# Editing a minibinder against an Amycolatopsis DUF6881 protein

The target was a DUF6881 domain-containing protein from Amycolatopsis.

Target sequence: MPSYKKVIWHHDYPDQPVLLYSETGDDGYETRKVDLYRDGRQDYADESTSIGTTFLGQEPEPALEEIAADAAFTLFVIDADEFEAVWRSALRSHRPQMSSDEVHG

Starting binder: MKKEELIAILEFFYKILKIIIKILEKKGKDKFKKSIKRLKKKKEIIKEAIKKIKEDPEMTEEEEKNYEGFIEQIKRRMVGIIEYFGKEIQ

Here is the predicted structure of the unmutated complex.
Amino acid sequence: MPSYKKVIWHHDYPDQPVLLYSETGDDGYETRKVDLYRDGRQDYADESTSIGTTFLGQEPEPALEEIAADAAFTLFVIDADEFEAVWRSALRSHRPQMSSDEVHG
Amino acid sequence: MKKEELIAILEFFYKILKIIIKILEKKGKDKFKKSIKRLKKKKEIIKEAIKKIKEDPEMTEEEEKNYEGFIEQIKRRMVGIIEYFGKEIQ
Repeated sequence: MPSYKKVIWHHDYPDQPVLLYSETGDDGYETRKVDLYRDGRQDYADESTSIGTTFLGQEPEPALEEIAADAAFTLFVIDADEFEAVWRSALRSHRPQMSSDEVHG
Repeated sequence: MKKEELIAILEFFYKILKIIIKILEKKGKDKFKKSIKRLKKKKEIIKEAIKKIKEDPEMTEEEEKNYEGFIEQIKRRMVGIIEYFGKEIQ
């Protein structure tokens, strides 16, 4: 039911994401997003949480051909497994650091 | 781009978002609930950016470039917002 995509955003800004992963629901709105930055930062968003400047899109997502027609973007349709791996990686990147002794259980 | 130009552009975006939100609330608050909530959040982020720029007495070239990137990202979103909701508002 959800659809998944990866978009490469071609630009030279140091503090804007270069890879944009999104999960889109049946109503056309984003439900989860991960923005990857040049320095390795992985900011994410869902309906209840937004990290940094990463926010769910305000309008329903445009058609895939509209994205593909924009020379600033390179679009890939991906599957749920690829998105979920990136999502989990982003969540891990924002967990508090814990020593191995503190992580019992 | 200089501090005053950054502020002017961001204030323009802020005003446009405020207008769009007001129109959507009149046309169908329940129909556009997700969009209105998310637009209000974006509007607040822009407002905070304007505040930070105004309060920064010595903005560096790196900071200026970062705000230019922020503006480019917002500009692309604003185009999509206007195109989509322009059709729905008709």

All structures and binding outcomes here were predicted from a modelled interface, not measured.

## Step 1: R38E+F85Y

Binder Arg38, on helix 2, formed a salt bridge with target Glu47, hydrogen-bonded to the Glu30 and Gly57 backbones, and lay against Leu56 and Gln58. Binder Phe85, on helix 3, touched target Glu59.

The modelled interaction got weaker, and the parent sequence stayed. No reliable pose emerged. Glutamate at 38 would probably repel target Glu47, though neither edit was tested alone.

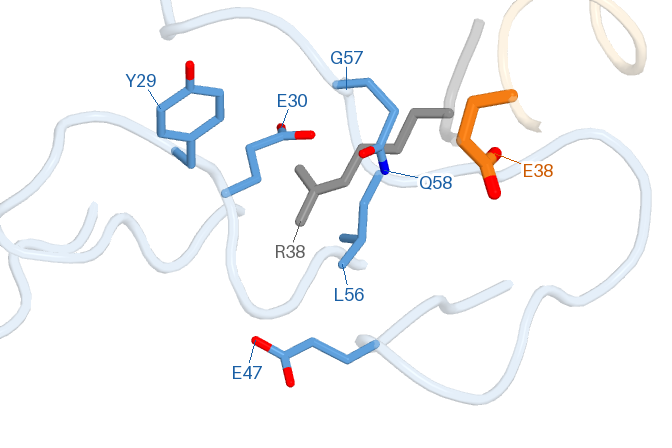
R38E near target Glu30, Glu47 and Gly57, with the old side chain gray, the new one orange and target residues blue. In every panel, a dashed line is a polar contact in that particular model; the text follows the consensus of the predictions, so the two can differ.

## Step 2: Q73R+R77Q

On binder helix 3, Gln73 rested against target Trp9, and Arg77 paired with target Glu59.

The edits strengthened the modelled interaction and entered the parent sequence. Arg73 kept the Trp9 contact, reached target Pro17 and formed a salt bridge with Asp35, despite the target's positive Lys33 nearby. Gln77 only grazed Glu59. The new contacts plausibly outweighed the lost salt bridge.

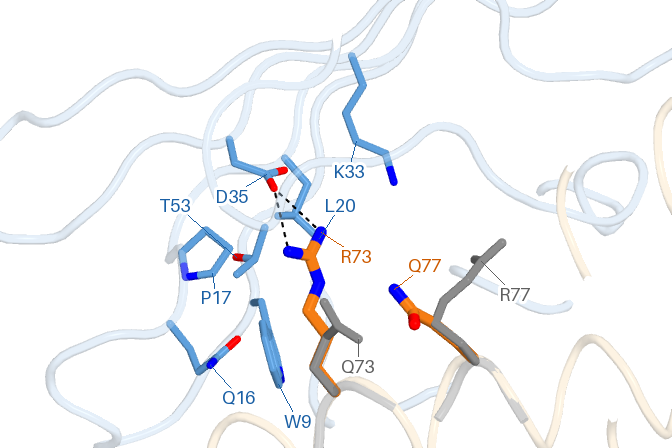
Q73R+R77Q with target Trp9, Pro17, Lys33 and Asp35.

## Step 3: K34Y+R76F

Binder Lys34 paired with target Asp27 and leaned on Tyr29. Binder Arg76 did likewise with target Asp70 and Trp9.

The modelled interaction became much weaker, so both edits were dropped. The binder could not be placed reliably. Aromatic rings cannot replace salt bridges, which may explain the loss.

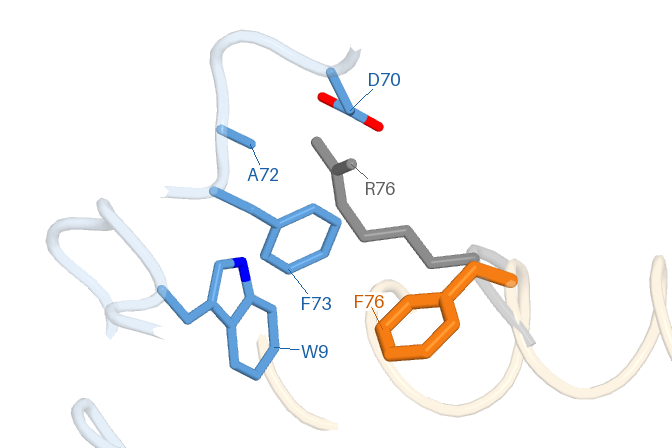
R76F with target Trp9, Asp70 and Phe73.

## Step 4: K41R+Y84M

Binder Lys41, on helix 2, lay against target Phe55, while Tyr84, on helix 3, covered target Glu59 and Pro60.

A weaker modelled interaction left the parent sequence unchanged. Arg41 hardly reached Phe55, and Met84 retained only Pro60, suggesting that thinner packing was the cost.

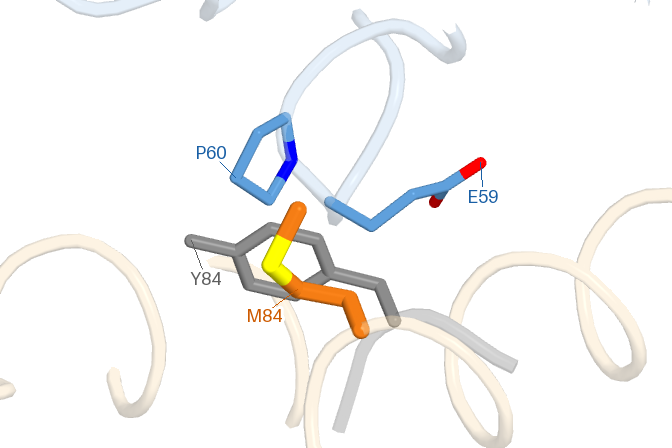
Y84M beside target Glu59 and Pro60.

## Step 5: S35A+N66G

Binder Ser35 hydrogen-bonded to target Tyr29 and the Gln58 backbone. Binder Asn66, on helix 3, touched target Asp15.

This pair weakened the modelled interaction and was discarded. Both smaller residues merely brushed their former partners. Alanine lacks a hydroxyl, and glycine both removes a side chain and tends to loosen helices, so either could have contributed.

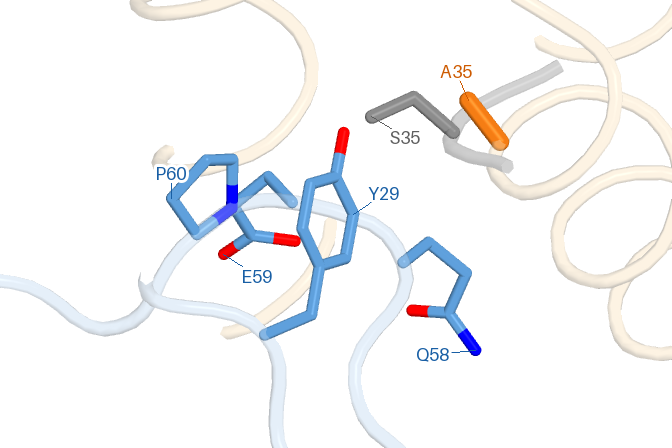
S35A near target Tyr29 and Gln58.

## Step 6: L39K

Leu39, on binder helix 2, sat against target Gln58.

The modelled interaction was essentially unchanged, and the parent sequence kept leucine. Lys39 hydrogen-bonded to the Gln58 backbone, and binder Arg38 and Phe70 gained contact with target Tyr29 and Thr53, respectively. However, binder Ser35 lost its hydrogen bonds and Phe85 left target Glu59. Gains and losses apparently cancelled.

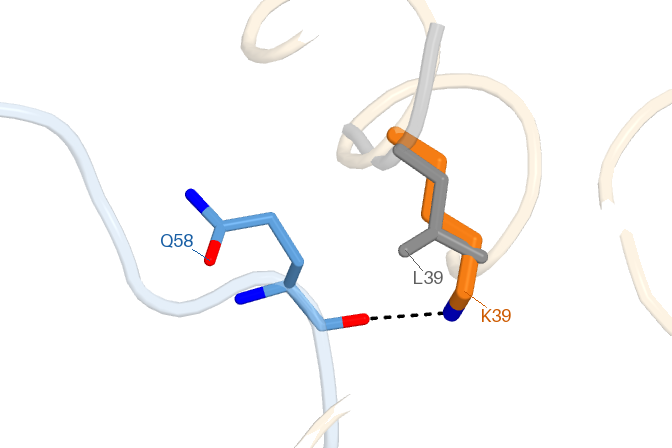
L39K beside target Gln58.

## Step 7: R38K+G69I

Binder Arg38 held target Glu47 and the Glu30 and Gly57 backbones. Gly69, on binder helix 3, skimmed target Trp9, Tyr13 and Gln16.

The modelled interaction weakened sharply, and neither edit was kept. With no dependable pose, the cause stayed uncertain. Lysine preserves the charge but lacks arginine's spread of hydrogen-bond donors, while isoleucine may have crowded the target.

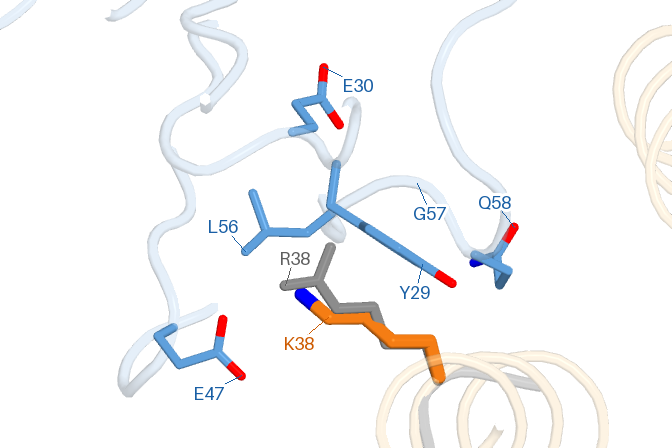
R38K laid onto the earlier design's pose, with target Glu30, Glu47 and Gly57.

## Step 8: G86P

Gly86, near the end of binder helix 3, had no consistent contact with the target.

The modelled interaction got stronger, and Pro86 joined the parent sequence. Proline made no lasting contact either, and binder Lys42 lost its packing against target Gln58. The contacts did not explain the gain.

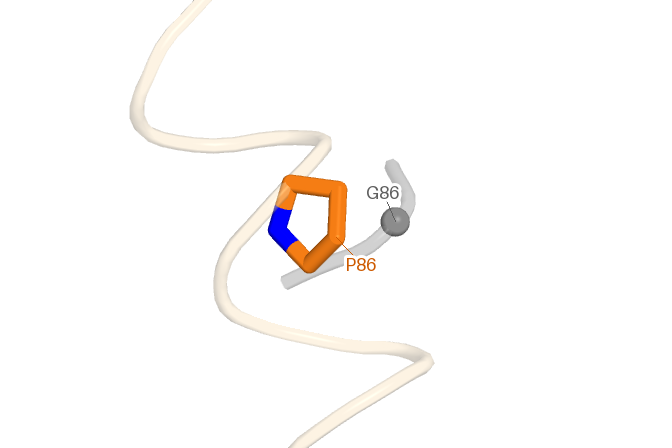
G86P, with no target residue close enough to draw.

## Step 9: L39Q+I45V

On binder helix 2, Leu39 touched target Gln58 and Ile45 touched target Phe55.

The result was a weaker modelled interaction, so the parent sequence stood. Both replacements kept their partners, but binder Ser35 lost its hydrogen bond to target Tyr29. That loss, or valine's smaller hydrophobic surface, may have mattered.

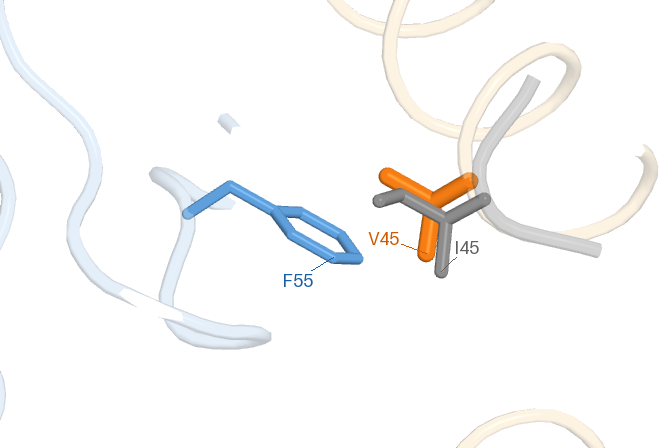
I45V beside target Phe55.

## Step 10: K22F+K42L

Binder Lys22, on helix 1, made no regular target contact, and Lys42, on helix 2, only grazed target Gln58.

The modelled interaction came out weaker, and the pair was set aside. Yet binder Leu42 and Ile74 now met target Phe55, while binder Arg73 hydrogen-bonded to target Thr53 and moved clear of Lys33. These seemingly favorable contacts left the result unexplained.

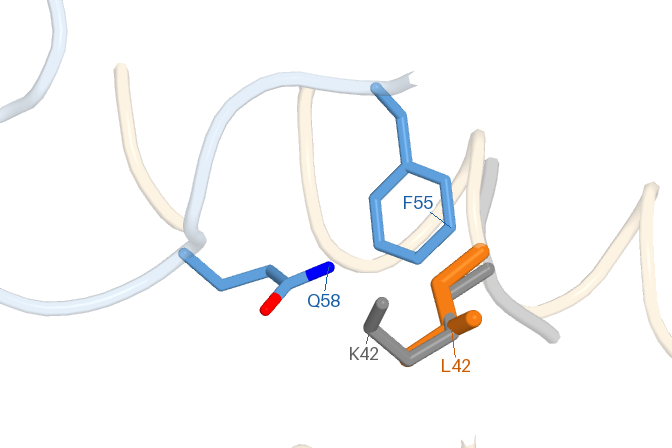
K42L with target Phe55 and Gln58.

## Step 11: R73I+R76H

Binder Arg73 paired with target Asp35 and lay against Trp9 and Pro17. Binder Arg76 paired with target Asp70.

Replacing both made the modelled interaction far weaker, so the arginines stayed. There was no trustworthy pose to inspect. Isoleucine is uncharged and histidine mostly so, which probably deprived helix 3 of its hold on the two aspartates.

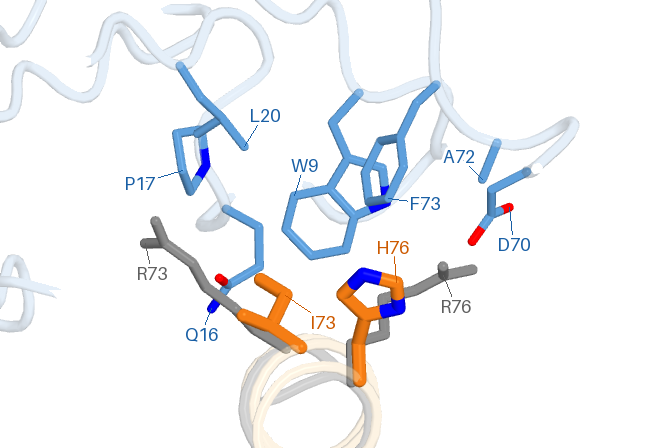
R73I+R76H laid onto the earlier design's pose, with target Trp9, Pro17 and Asp70.

## Step 12: L39K+K42M

Binder Leu39 rested on target Gln58, which binder Lys42, a helical turn away, touched only lightly.

The modelled interaction became much stronger, making this the parent sequence. Lys39 formed backbone-mediated hydrogen bonds with Gln58, and Met42 nestled against target Phe55 and Gln58. Binder Arg38 added a backbone hydrogen bond to Gln58 and contact with target Tyr29, and binder Lys41 reached target Ser50. Binder Ser35 again lost its hydrogen bonds.

Flexible methionine may suit a site that is part aromatic and part polar. L39K alone had been neutral on an earlier parent sequence, which pointed toward Met42 or cooperation between the edits.

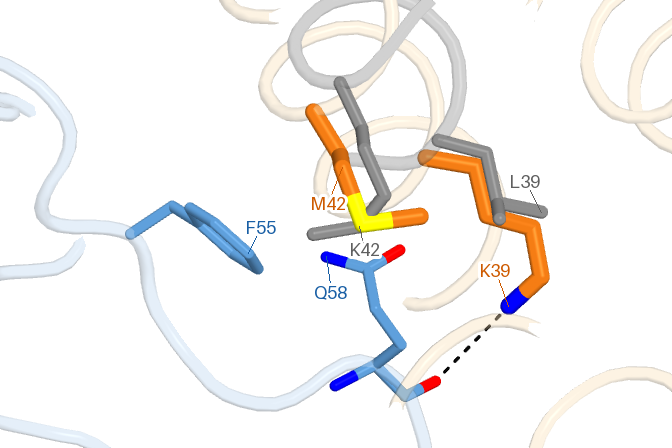
L39K+K42M with target Phe55 and Gln58.

## Step 13: S35E+Y84N

By now binder Ser35 scarcely reached target Tyr29, and binder Tyr84 leaned on target Pro60.

A stronger modelled interaction carried both edits into the parent sequence. Glu35 hydrogen-bonded to Tyr29, and Asn84 packed against and hydrogen-bonded to target Glu59, although binder Arg38 lost its packing against target Gln58. Glutamate's longer reach probably restored the Tyr29 bond, but either edit could have supplied the gain.

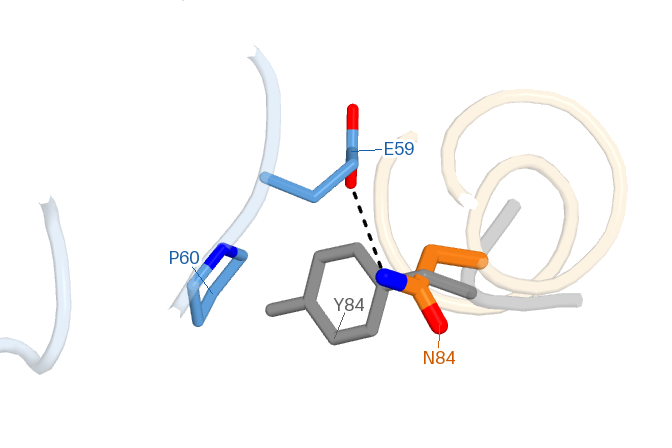
Y84N beside target Glu59 and Pro60.

## Step 14: R38W+I81D

Binder Arg38 linked target Tyr29, Glu30, Glu47 and the Leu56 to Gln58 stretch. Ile81, on binder helix 3, lay against target Gln58 and Glu59.

The modelled interaction was far weaker, and the parent sequence was retained. Trp38 touched Glu47, Leu56 and Gln58 without arginine's polar bonds. Asp81 made a backbone hydrogen bond to Glu59 but placed like charges together, and binder Lys39 lost a salt bridge to that glutamate. Both lost bonds and repulsion were plausible causes.

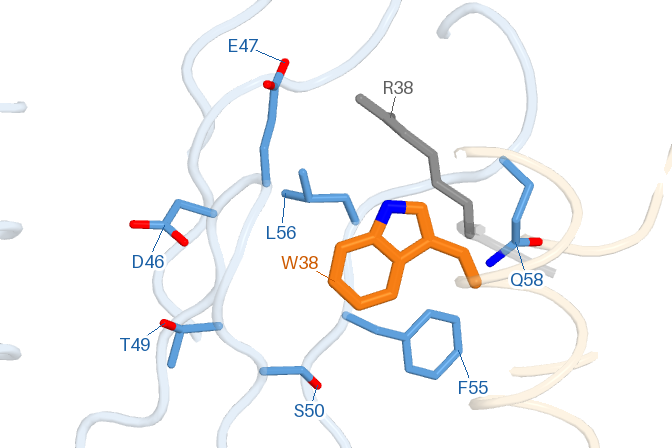
R38W with target Glu47, Leu56 and Gln58.

## Step 15: R38W+I45H

Binder Arg38 held the same network around target Glu47, while binder Ile45 contacted target Thr53 and Phe55.

These edits greatly weakened the modelled interaction and were dropped. Trp38 lay against target Asp46, Glu47, Phe55 and Leu56. His45 kept Phe55 and hydrogen-bonded to the target's Gly52 backbone, but binder Lys34 and Glu35 lost their links to the target's Asp27 and Tyr29 loop. Aromatic packing seemed a poor substitute for arginine's network, though R38W was never tested alone.

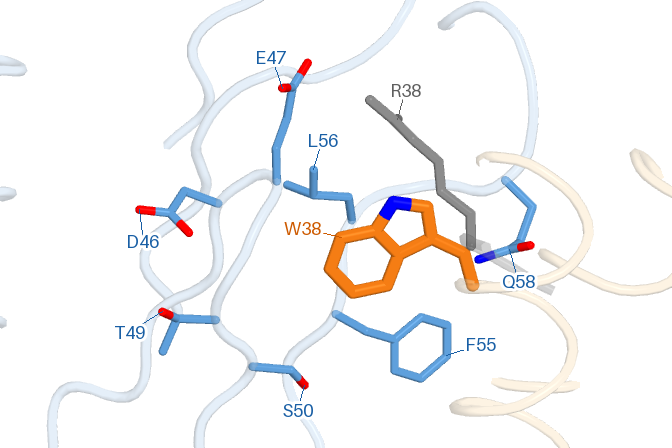
R38W with target Asp46, Glu47, Phe55 and Leu56.

## Step 16: E62D

Glu62, early in binder helix 3, touched target Pro14.

The modelled interaction stayed about level, and glutamate was kept. Asp62 also reached Pro14, suggesting that this contact tolerated a shorter side chain.

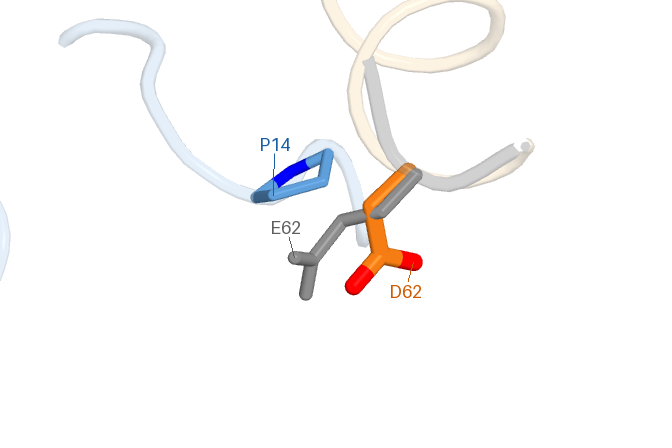
E62D beside target Pro14.

## The resulting design and what the predictions favored

The best design came from step 13 and carried S35E+L39K+K42M+Q73R+R77Q+Y84N+G86P. Its modelled interaction was much stronger than the starting binder's, and its interface was predicted with confidence.

Final binder: MKKEELIAILEFFYKILKIIIKILEKKGKDKFKKEIKRKKKMKEIIKEAIKKIKEDPEMTEEEEKNYEGFIERIKRQMVGIIENFPKEIQ

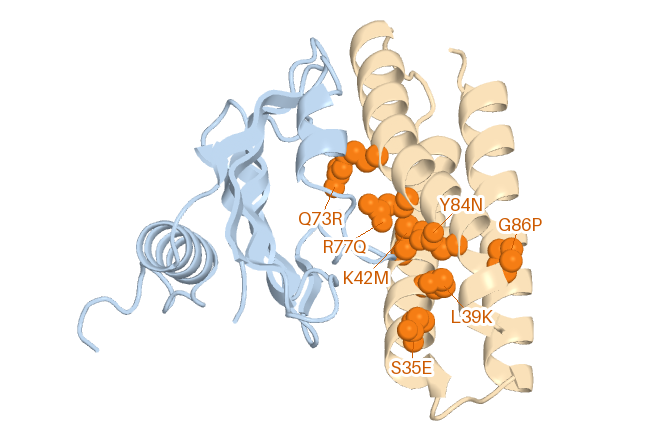
The final complex, with the target pale blue, the binder pale orange and side chains that differ from the start as orange spheres.

The predictions favored positive binder side chains facing the target's acids: Lys34 at Asp27, Arg38 at Glu47, Lys39 at Glu59, Arg73 at Asp35 and Arg76 at Asp70. Arginine looked especially suitable at 38, where it also bonded to the target's backbone. Every variant replacing it lost ground, although each carried a second edit.

Around target Phe55, the favored binder offered hydrophobic Met42, Ile45 and Ile74. Its polar Glu35, Asn66, Gln77 and Asn84 hydrogen-bonded to target Tyr29, Gln16, Gln58 and Glu59, respectively. Binder Pro86 helped without an evident contact.

The predictions argued against exchanging salt bridges for aromatic or aliphatic bulk, trimming binder positions 35 and 66 together, or putting an acid beside target Glu47 or Glu59. Those warnings came from paired edits, so they applied more firmly to the combinations than to any single residue.